Target, a HEAT repeat-containing protein from Actinomycetes: MTAAKRFERAMRLMRRHDPQSQEDGFRLLLPHAADHVGELLQAFADEHDHGLRCWLLELIGAARSPAALPLLVEQLHGDDTSLREWAARGLRLLDTKPAREHLWRARADGLIG

Starting antibody Fv, numbered sequentially along each chain: VH: QVQLQESGPGLVKPSETLSLTCTVSGGPLITPGDSLTWIRQSPGKGLEWIGHIEYDGYTRYNPSLKSRLTISIDTSKTQFSLKLSSVTAADTAIYYCVRVDDPDNDVIWGQGTMVTVSS VL: DIQMTQSPSSLSASVGDRVTITCQASQDVEDYVNWYQQKPGKAPKLLIYDASSLQTGVPSRFSGSGSGTDFTFTISSLQPEDIATYFCQHDEIYPWAFGGGTKVEIK

Backbone model:
């Protein structure tokens, strides 16, 4: 299965109504998240379903890509508690100096625990 | 270069546990994105997917077998295993281990091992 | 669960004939259908993946087509070494399912 076909299949599975198909799609991408950073960022930007946005943000964090830093920081400061927690986990995985600095500031500001 | 070989007893008594191992040689047992799968083949049911285990230990089992089935990994021996409890004649089959390599369409089958469930 | 219904269960053809095998999925599986060849005493061998893609090293006389629920596998010119049982299989969702197989023989 090509990388493009992997992403397409995973997204289709994650958009199904049953939780097992959604998890199957997530797990298809999880070990390859670094190969799909641009596609994941685009999919998150276009997605409106809260649950799928959480799955996508988790995958974006798993990619451990510096390209995700702006989105992770944006979600860290957003209104959504769940997305904030996923963003914080993504910044911890990225573990660059800027990521650590943003986490410390967010904790100091009371945005995360 | 990666090769899979099944091993285990060819005869199992009814109500006992069928236990098989698959040894992977010519490479690592599993890498992220790969899965280690069991498939069986019988005259009555044809080819049947049993289940798989992923690189992080996550398992998926055929619902028809789930209550009796355990798949596990032993990285120290480069092996993964199948245990199927409470077997009956319906479990008589050739058992194949299969590694599904994620780098696009590498599906590696073992040679298969015959398991007969009989008193 | 998705079932794969394969037909015919057996067929007999002459060397050089075009052989066609069909498979129907009980639900839409897009193009996530694979075709396997199994010779006696051997493990199945993958020939076609994603409905129509030829696996590396497989002769071009083998082909597949279809999407959704209806799939076709074709041997354009049957050779003596093609005596085997052929299976369709979907990997759209778990559990995977295989067709019942088609035994291909030479007249």
């Amino acid at each position: 299965m090509t990388a493009a076909k992997r992403f397409e299949r995973a997204m289709r599975l994650m958009r199904r109504h049953d939780p097992q198909s959604q998890e199957d799609g997530f797990r298809l991408l999880l070990p390859h998240a670094a190969d799909h950073v641009g596609e994941l960022l685009q999919a998150f930007a276009d997605e409106h379903d809260h649950g799928l946005r959480c799955w996508l943000l988790e995958l974006i964090g798993a990619a451990r890509s510096p390209a995700a830093l702006p989105l992770l920081v944006e979600q860290l400061h957003g209104d959504d508690t769940s997305l904030r927690e996923w963003a914080a986990r993504g910044l911890r995985l990225l573990d660059t100096k800027p990521a650590r600095e943003h986490l410390w500031r967010a904790r100091a500001d009371g945005l995360i625990g | 270069q990666v090769q899979l070989q099944e091993s285990g007893p060819g005869l199992v008594k009814p109500s006992e546990t069928l236990s098989l191992t698959c040894t992977v040689s010519g490479g690592p047992l599993i890498t992220p994105g790969d899965s280690l799968t069991w498939i069986r083949q019988s005259p009555g049911k044809g080819l049947e997917w049993i289940g798989h285990i992923e690189y992080d230990g996550y398992t998926r089992y055929n619902p028809s077998l789930k209550s009796r089935l355990t798949i596990s990994i032993d990285t120290s021996k480069t092996q993964f295993s199948l245990k199927l409890s409470s077997v009956t004649a319906a479990d008589t089959a050739i058992y194949y281990c299969v590694r599904v390599d994620d780098p696009d369409n590498d599906v590696i089958w073992g040679q298969g091992t015959m398991v007969t469930v009989s008193s | 669960d998705i079932q794969m219904t394969q037909s015919p269960s057996s067929l007999s053809a002459s060397v050089g004939d075009r052989v066609t095998i069909t498979c129907q999925a009980s639900q839409d599986v897009e193009d996530y259908v694979n075709w396997y060849q199994q010779k006696p005493g051997k493990a199945p061998k993958l020939l076609i993946y994603d409905a129509s893609s030829l696996q590396t090293g497989v002769p071009s006389r083998f082909s597949g087509s279809g999407s959704g629920t209806d799939f076709t596998f074709t041997i354009s010119s049957l050779q003596p070494e093609d005596i085997a049982t052929y299976f369709c299989q979907h990997d759209e969702i778990y559990p995977w399912a295989f067709g019942g197989g088609t035994k291909v023989e030479i007249k």

Every structure and binding effect here, however believable, is computed and not measured.

## Step 1

The swaps are heavy-chain p.Tyr58Pro + p.Asp104Arg and light-chain p.Glu30Asn. On the target, Tyr58 hydrogen-bonds to Gln20 and rests against Glu23 and Arg27, Asp104 hydrogen-bonds to the Met1 and Thr2 backbone, and Glu30 forms a salt bridge with Arg12.

The variant is predicted to bind much more weakly than the starting design, which remains the incumbent. No reliable pose emerges, and the three swaps cannot be judged separately.

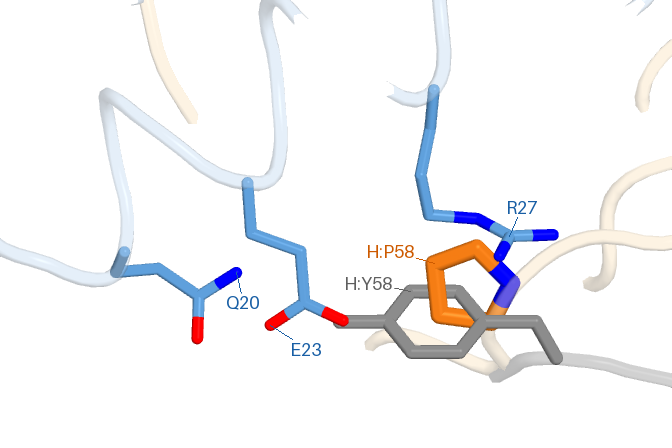
Heavy-chain p.Tyr58Pro overlaid on the earlier pose, with the old side chain gray, the new one orange and target Gln20, Glu23 and Arg27 blue. The close-ups each come from a single predicted structure, whose polar contacts are dashed; the text counts only contacts that most of the models share.

## Step 2

Heavy-chain p.Asn105Gln lengthens a CDR-H3 amide that hydrogen-bonds to the backbone of target Met1.

Computed binding holds about level, and the incumbent stays. Glutamine keeps the bond and also leans on Met1, apparently to little benefit.

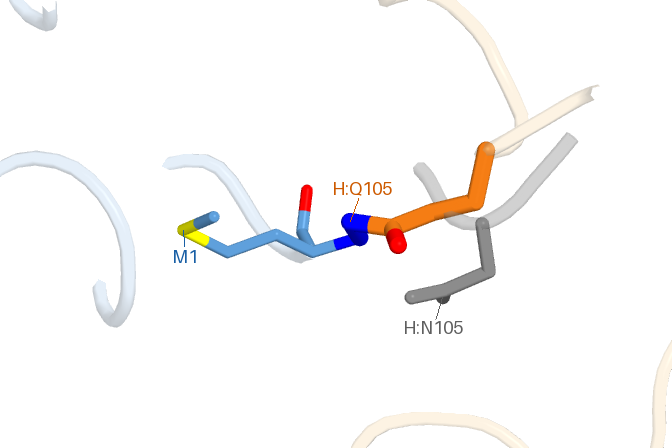
Heavy-chain p.Asn105Gln beside target Met1.

## Step 3

Heavy-chain p.Tyr58Thr removes the CDR-H2 ring that touches target Gln20, Glu23 and Arg27.

This lone swap is predicted to impair binding severely and is dropped. The complex has no dependable pose. Threonine keeps a hydroxyl but probably cannot replace the flat surface that the ring offers Arg27.

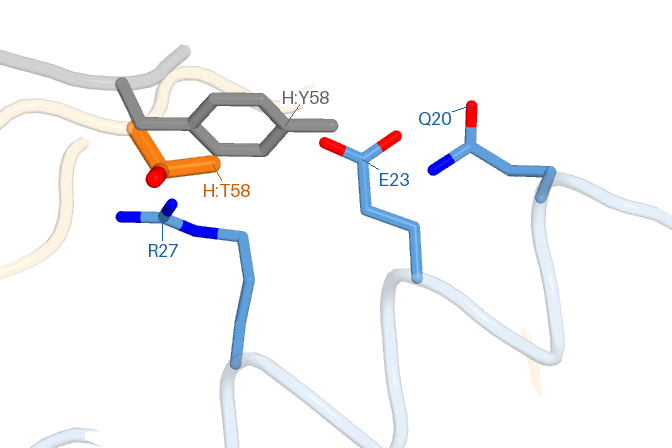
Heavy-chain p.Tyr58Thr overlaid on the earlier pose, near target Gln20, Glu23 and Arg27.

## Step 4

Heavy-chain p.Arg60Lys comes with light-chain p.Glu30Tyr. Arg60 lies against target Gln20 and pairs with Asp24, while Glu30 pairs with target Arg12.

Predicted binding is essentially unchanged, so neither is kept. Lysine preserves the positive charge and both contacts. Tyr30 touches Arg12 without a salt bridge, and heavy-chain Tyr58 loses its bond to target Gln20, suggesting that neither lost interaction is essential.

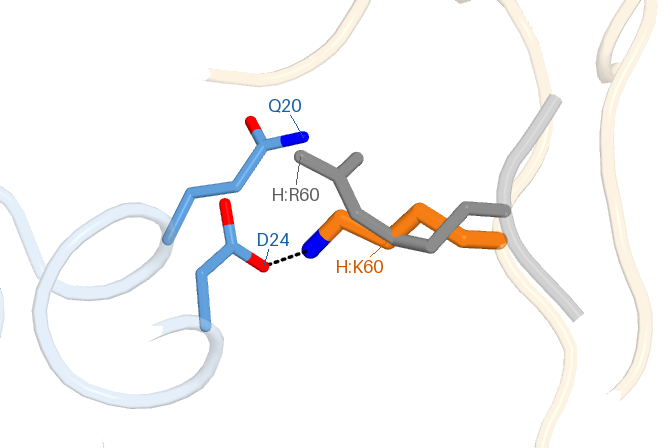
Heavy-chain p.Arg60Lys with target Gln20 and Asp24.

## Step 5

Heavy-chain p.Tyr58Arg + p.Asn105Asp joins light-chain p.Glu92Ser. Tyr58 covers target Glu23 and Arg27, and Asn105 bonds to target Met1. Glu92 forms salt bridges with target Arg12 and Arg16, and its backbone bonds to Arg9.

Computed binding goes down sharply, leaving the incumbent in place. No trustworthy pose is found. Losing the ring could be enough, and an arginine beside target Arg27 may add repulsion.

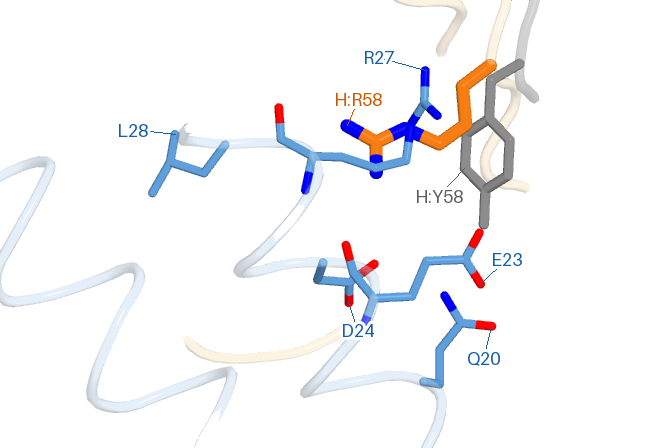
Heavy-chain p.Tyr58Arg overlaid on the earlier pose, near target Gln20, Glu23, Asp24 and Arg27.

## Step 6

Next is heavy-chain p.Gly33Ala + p.Tyr58Lys + p.Asp104Asn. Gly33 grazes target Pro31 and His32, Tyr58 meets Gln20, Glu23 and Arg27, and Asp104 holds the target's N-terminal backbone.

The set is predicted to bind far worse and is discarded. Again the pose is uncertain. The missing ring is a likely cause, though the other swaps may contribute.

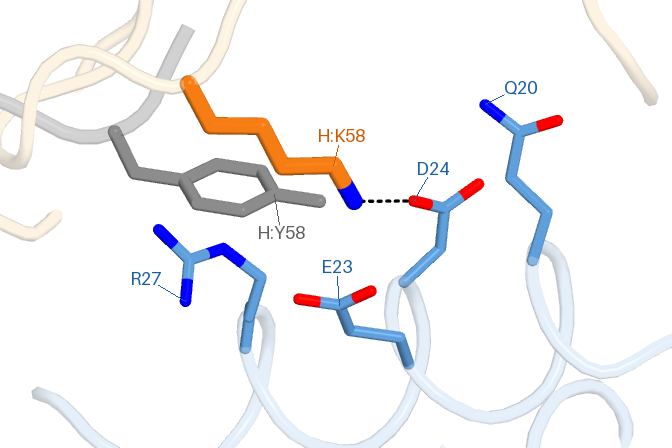
Heavy-chain p.Tyr58Lys with target Gln20, Glu23, Asp24 and Arg27.

## Step 7

This step combines heavy-chain p.Asp102Ser + p.Asn105Asp with light-chain p.Glu92Asp. On the target, Asp102 pairs with Arg6 and hydrogen-bonds to His32, Asn105 bonds to Met1, and Glu92 reaches Arg9, Arg12 and Arg16.

The combination is predicted to bind more tightly and becomes the incumbent. Ser102 keeps the His32 bond, Asp105 rests on Met1, and the shorter Asp92 holds only Arg12. Heavy-chain Tyr58 and Arg60 add contacts with target Asp24, and the light-chain Asp28 backbone bonds to target Arg12. A better overall fit may outweigh the lost salt bridges, but no single swap can be credited.

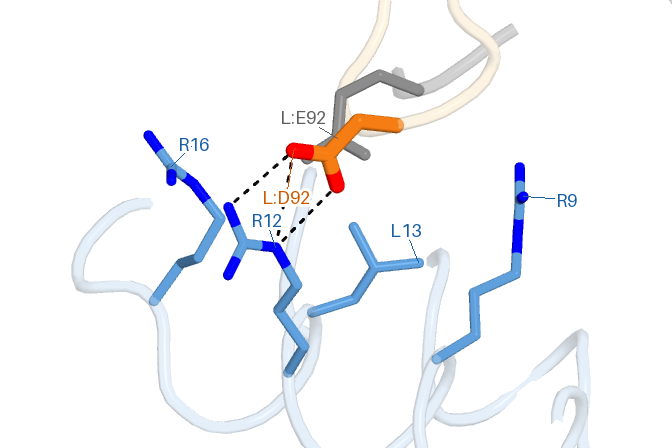
Light-chain p.Glu92Asp with target Arg9, Arg12, Leu13 and Arg16.

## Step 8

Heavy-chain p.Asp104Gln accompanies light-chain p.Asp50Asn + p.Trp96Lys. Asp104 now only brushes target Met1, Asp50 brushes Met1 and Lys5, and Trp96 makes no lasting contact.

Computed binding scarcely moves, and the incumbent stands. Asn50 hydrogen-bonds to target Arg9, while Gln104 and Lys96 have no stable partner. There was probably little to lose at these positions in this pose.

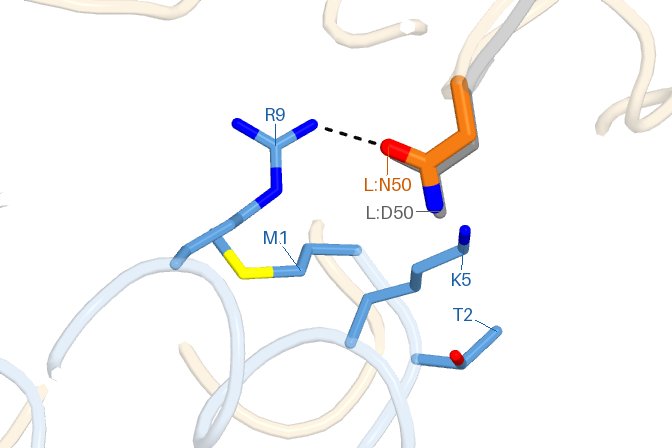
Light-chain p.Asp50Asn with target Met1, Thr2, Lys5 and Arg9.

## Step 9

Heavy-chain p.Tyr58His replaces a residue that now hydrogen-bonds to target Gln20 and Asp24 while lying against Glu23 and Arg27.

The variant is predicted to bind about equally well and is not adopted. Histidine keeps only the Arg27 contact, and light-chain Asp50 settles against target Lys5. A flat ring against Arg27 therefore seems to matter more than tyrosine's hydrogen bonds.

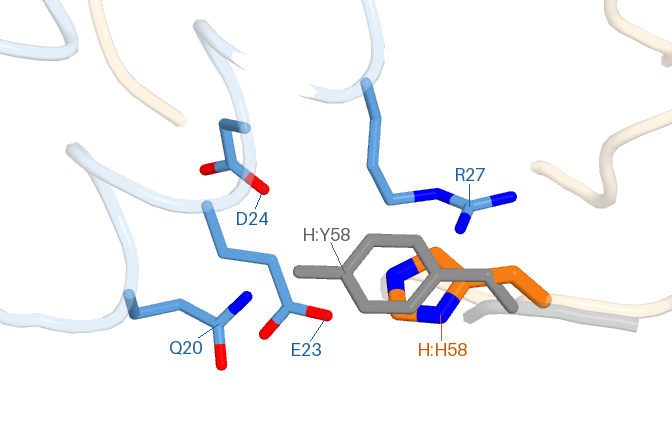
Heavy-chain p.Tyr58His with target Gln20, Glu23, Asp24 and Arg27.

## Step 10

Heavy-chain p.Ser35Ala + p.Asp105Gly trims two side chains. Ser35 has no consistent target contact, and Asp105 rests on target Met1.

Computed binding goes up, making this the incumbent. Ala35 still has no partner, but Gly105 forms a backbone-to-backbone hydrogen bond with Met1, and light-chain Tyr49 meets target Thr2. Glycine may let the target's N-terminus come closer, although an indirect effect of Ala35 is possible.

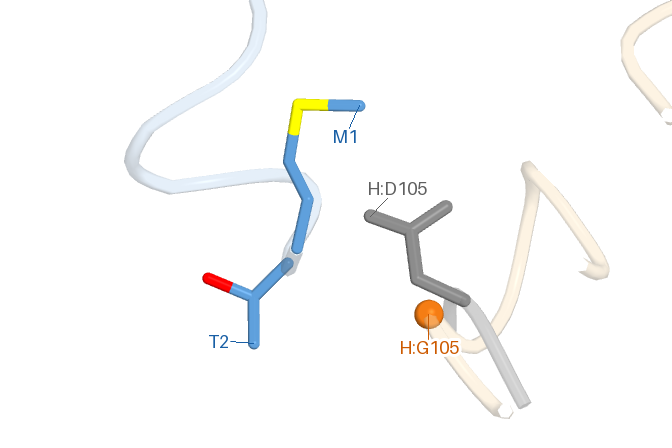
Heavy-chain p.Asp105Gly with target Met1 and Thr2.

## Step 11

Heavy-chain p.Glu54Asp and light-chain p.Asp50Glu change the lengths of two acids. Glu54 pairs with target Arg27, while Asp50 touches target Lys5 and pairs with Arg9.

Together they are predicted to impair binding, and both are dropped. Asp54 keeps its salt bridge, whereas Glu50 touches Lys5 but loses Arg9. This suggests that reach matters as well as charge, though neither swap is isolated.

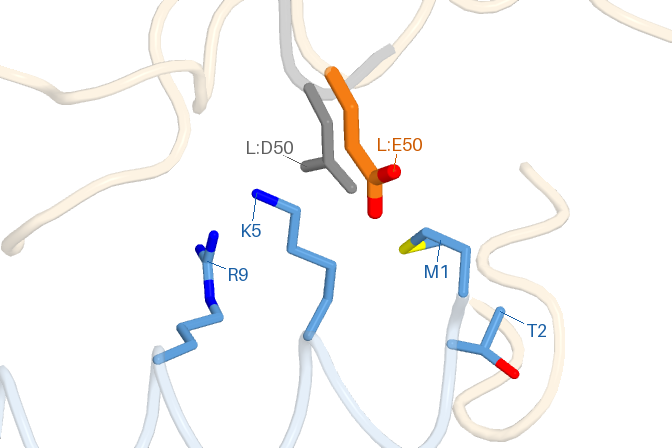
Light-chain p.Asp50Glu with target Met1, Thr2, Lys5 and Arg9.

## Step 12

Heavy-chain p.Tyr58His + p.Pro103Lys is paired with light-chain p.Glu30Gln. On the target, Tyr58 contacts Gln20, Glu23 and Arg27, and Pro103 lies against His32. Glu30 pairs with Arg12 but sits near the like-charged Glu8.

The variant is predicted to bind better and takes over as incumbent. His58 rests on Arg27, and Lys103 skims Ala3 and Arg6. Gln30 stays against Arg12, and light-chain Tyr32 gains a hydrogen bond to target Glu8. Relief of repulsion near Glu8 is plausible, but the uncharged Tyr30 gave no gain in step 4, so the other swaps may matter too.

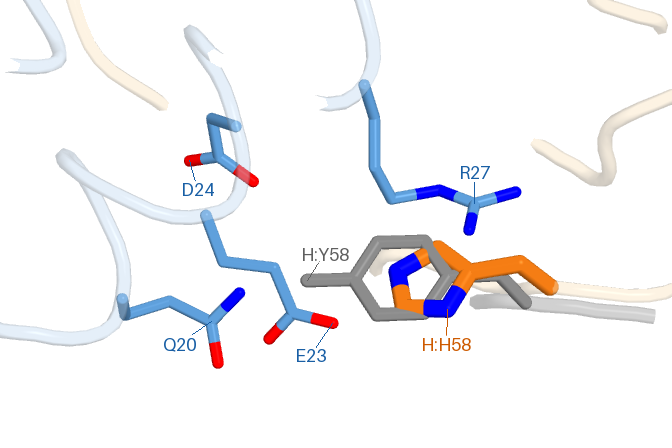
Heavy-chain p.Tyr58His with target Gln20, Glu23, Asp24 and Arg27.

## Step 13

The swaps are heavy-chain p.Ser102Thr and light-chain p.Tyr94Asp. Ser102 hydrogen-bonds to target His32 and, through its backbone, to Arg6. Tyr94 lies against target Asp24.

Computed binding goes down steeply, and the incumbent is retained. No convincing pose remains. Asp94 would put a negative charge beside Asp24, and threonine's extra methyl may crowd the His32 contact.

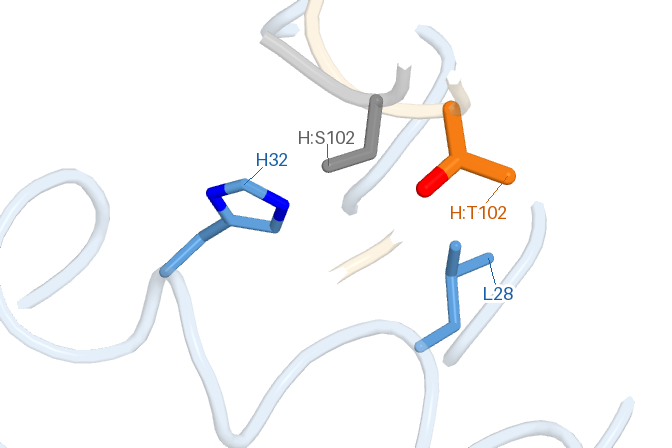
Heavy-chain p.Ser102Thr with target Leu28 and His32.

## Step 14

Heavy-chain p.Ser102Pro comes with light-chain p.Asp50Tyr + p.Ile93Val. On the target, Ser102 bonds to Arg6 and His32, Asp50 engages Thr2, Lys5 and Arg9, and Ile93 touches Arg16.

The variant is predicted to bind much more weakly and is set aside. Pro102 has no lasting contact, Tyr50 keeps only Lys5, and Val93 still touches Arg16. Light-chain Tyr32 also loses its bond to target Glu8. Stripping polar contacts from both chains probably explains the drop.

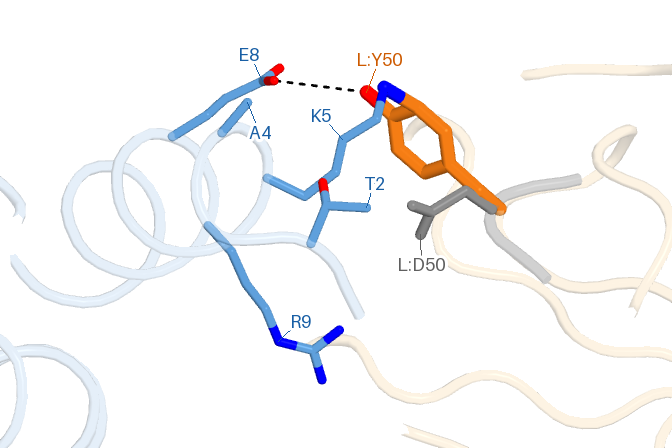
Light-chain p.Asp50Tyr with target Thr2, Lys5, Glu8 and Arg9.

## Step 15

Light-chain p.Tyr94Leu replaces the CDR-L3 ring that rests against target Asp24.

The swap is predicted to improve binding and enters the incumbent. Leucine hardly reaches Asp24, but new hydrogen bonds link heavy-chain Arg60 to target Gln20, the heavy-chain Lys103 backbone to target Arg6, and light-chain Gln30 to target Arg12. A smaller, uncharged residue may let the surrounding loops settle.

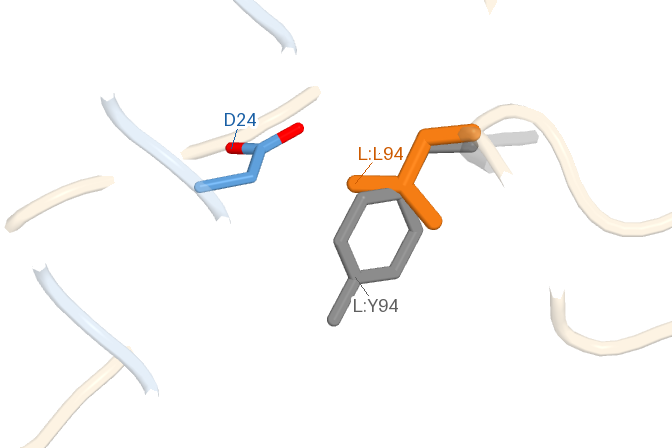
Light-chain p.Tyr94Leu beside target Asp24.

## Step 16

This step is light-chain p.Val29Ala + p.Tyr49Gly + p.Asp91Tyr. Val29 grazes target Arg12, and framework Tyr49 touches Thr2. Asp91 holds target Arg9 by a salt bridge and a backbone hydrogen bond.

The trio is predicted to bind worse and is not kept. Ala29 still grazes Arg12, and Gly49 loses Thr2. Tyr91 keeps the backbone bond and lies against Met1 and Arg9, but light-chain positions 50 and 91 both lose their salt bridges to Arg9, and Gln30 loses its Arg12 bond. The added packing apparently cannot compensate.

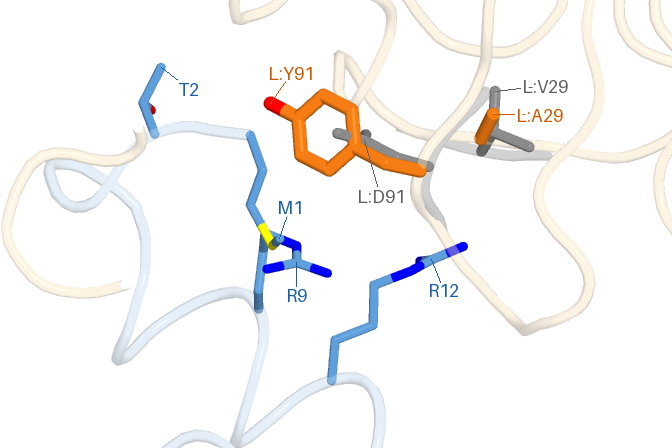
Light-chain p.Val29Ala + p.Asp91Tyr with target Met1, Thr2, Arg9 and Arg12.

## Step 17

Heavy-chain p.Lys103Ser joins light-chain p.Asp92Gln + p.Ile93Asp. The Lys103 backbone bonds to target Arg6, Asp92 pairs with target Arg12, and Ile93 rests on target Arg16.

Computed binding goes down dramatically, so the incumbent stays. There is no reliable pose to inspect. Losing the acid facing Arg12 may contribute, but the cause is unresolved.

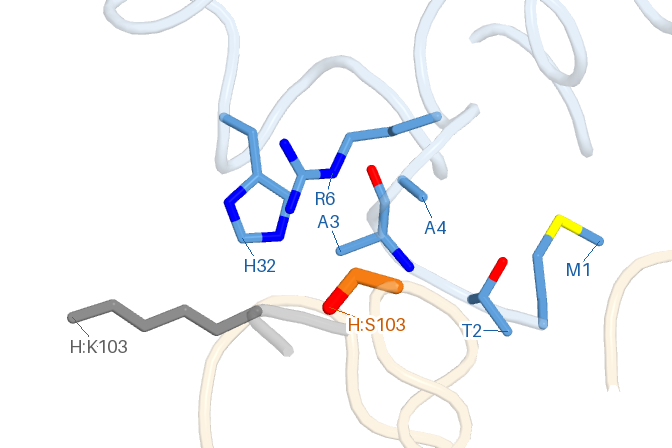
Heavy-chain p.Lys103Ser overlaid on the earlier pose, near target Met1, Ala3, Arg6 and His32.

## What the predictions favor

The best design comes from step 15 and is predicted to bind far more tightly than the start. It carries heavy-chain p.Ser35Ala + p.Tyr58His + p.Asp102Ser + p.Pro103Lys + p.Asn105Gly and light-chain p.Glu30Gln + p.Glu92Asp + p.Tyr94Leu.

Its sequence: VH: QVQLQESGPGLVKPSETLSLTCTVSGGPLITPGDALTWIRQSPGKGLEWIGHIEYDGHTRYNPSLKSRLTISIDTSKTQFSLKLSSVTAADTAIYYCVRVDSKDGDVIWGQGTMVTVSS VL: DIQMTQSPSSLSASVGDRVTITCQASQDVQDYVNWYQQKPGKAPKLLIYDASSLQTGVPSRFSGSGSGTDFTFTISSLQPEDIATYFCQHDDILPWAFGGGTKVEIK

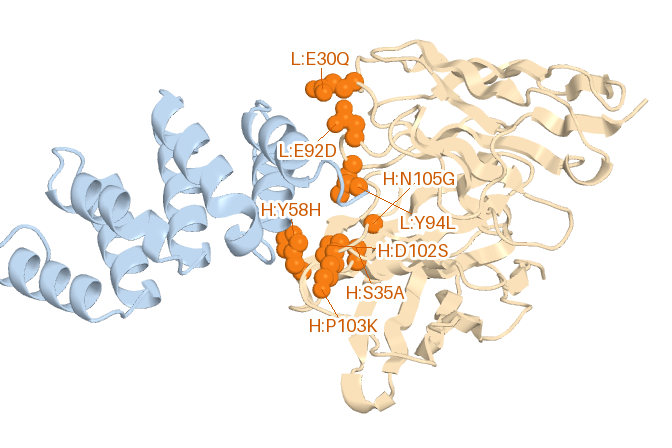
The final complex, with the target pale blue, the binder pale orange and side chains that differ from the start as orange spheres.

Around target Arg27, the predictions favor a tyrosine or histidine ring at heavy-chain 58, flanked by acids at 54 and 56. A positive residue at heavy-chain 60 suits target Asp24. In CDR-H3, serine at 102 serves target Arg6 and His32, and glycine at 105 appears to suit the target's N-terminus.

On the light chain, they favor aspartates at 50 and 91 for target Arg9 and at 92 for target Arg12. Neutral glutamine at 30 fits near target Glu8 and Arg12, and leucine is preferred to tyrosine at 94.

The clearest thing to avoid is losing the ring at heavy-chain 58. Evidence from combined swaps also argues against threonine or proline at heavy-chain 102, an acid at light-chain 94, and longer or bulkier replacements for the aspartates around target Arg9.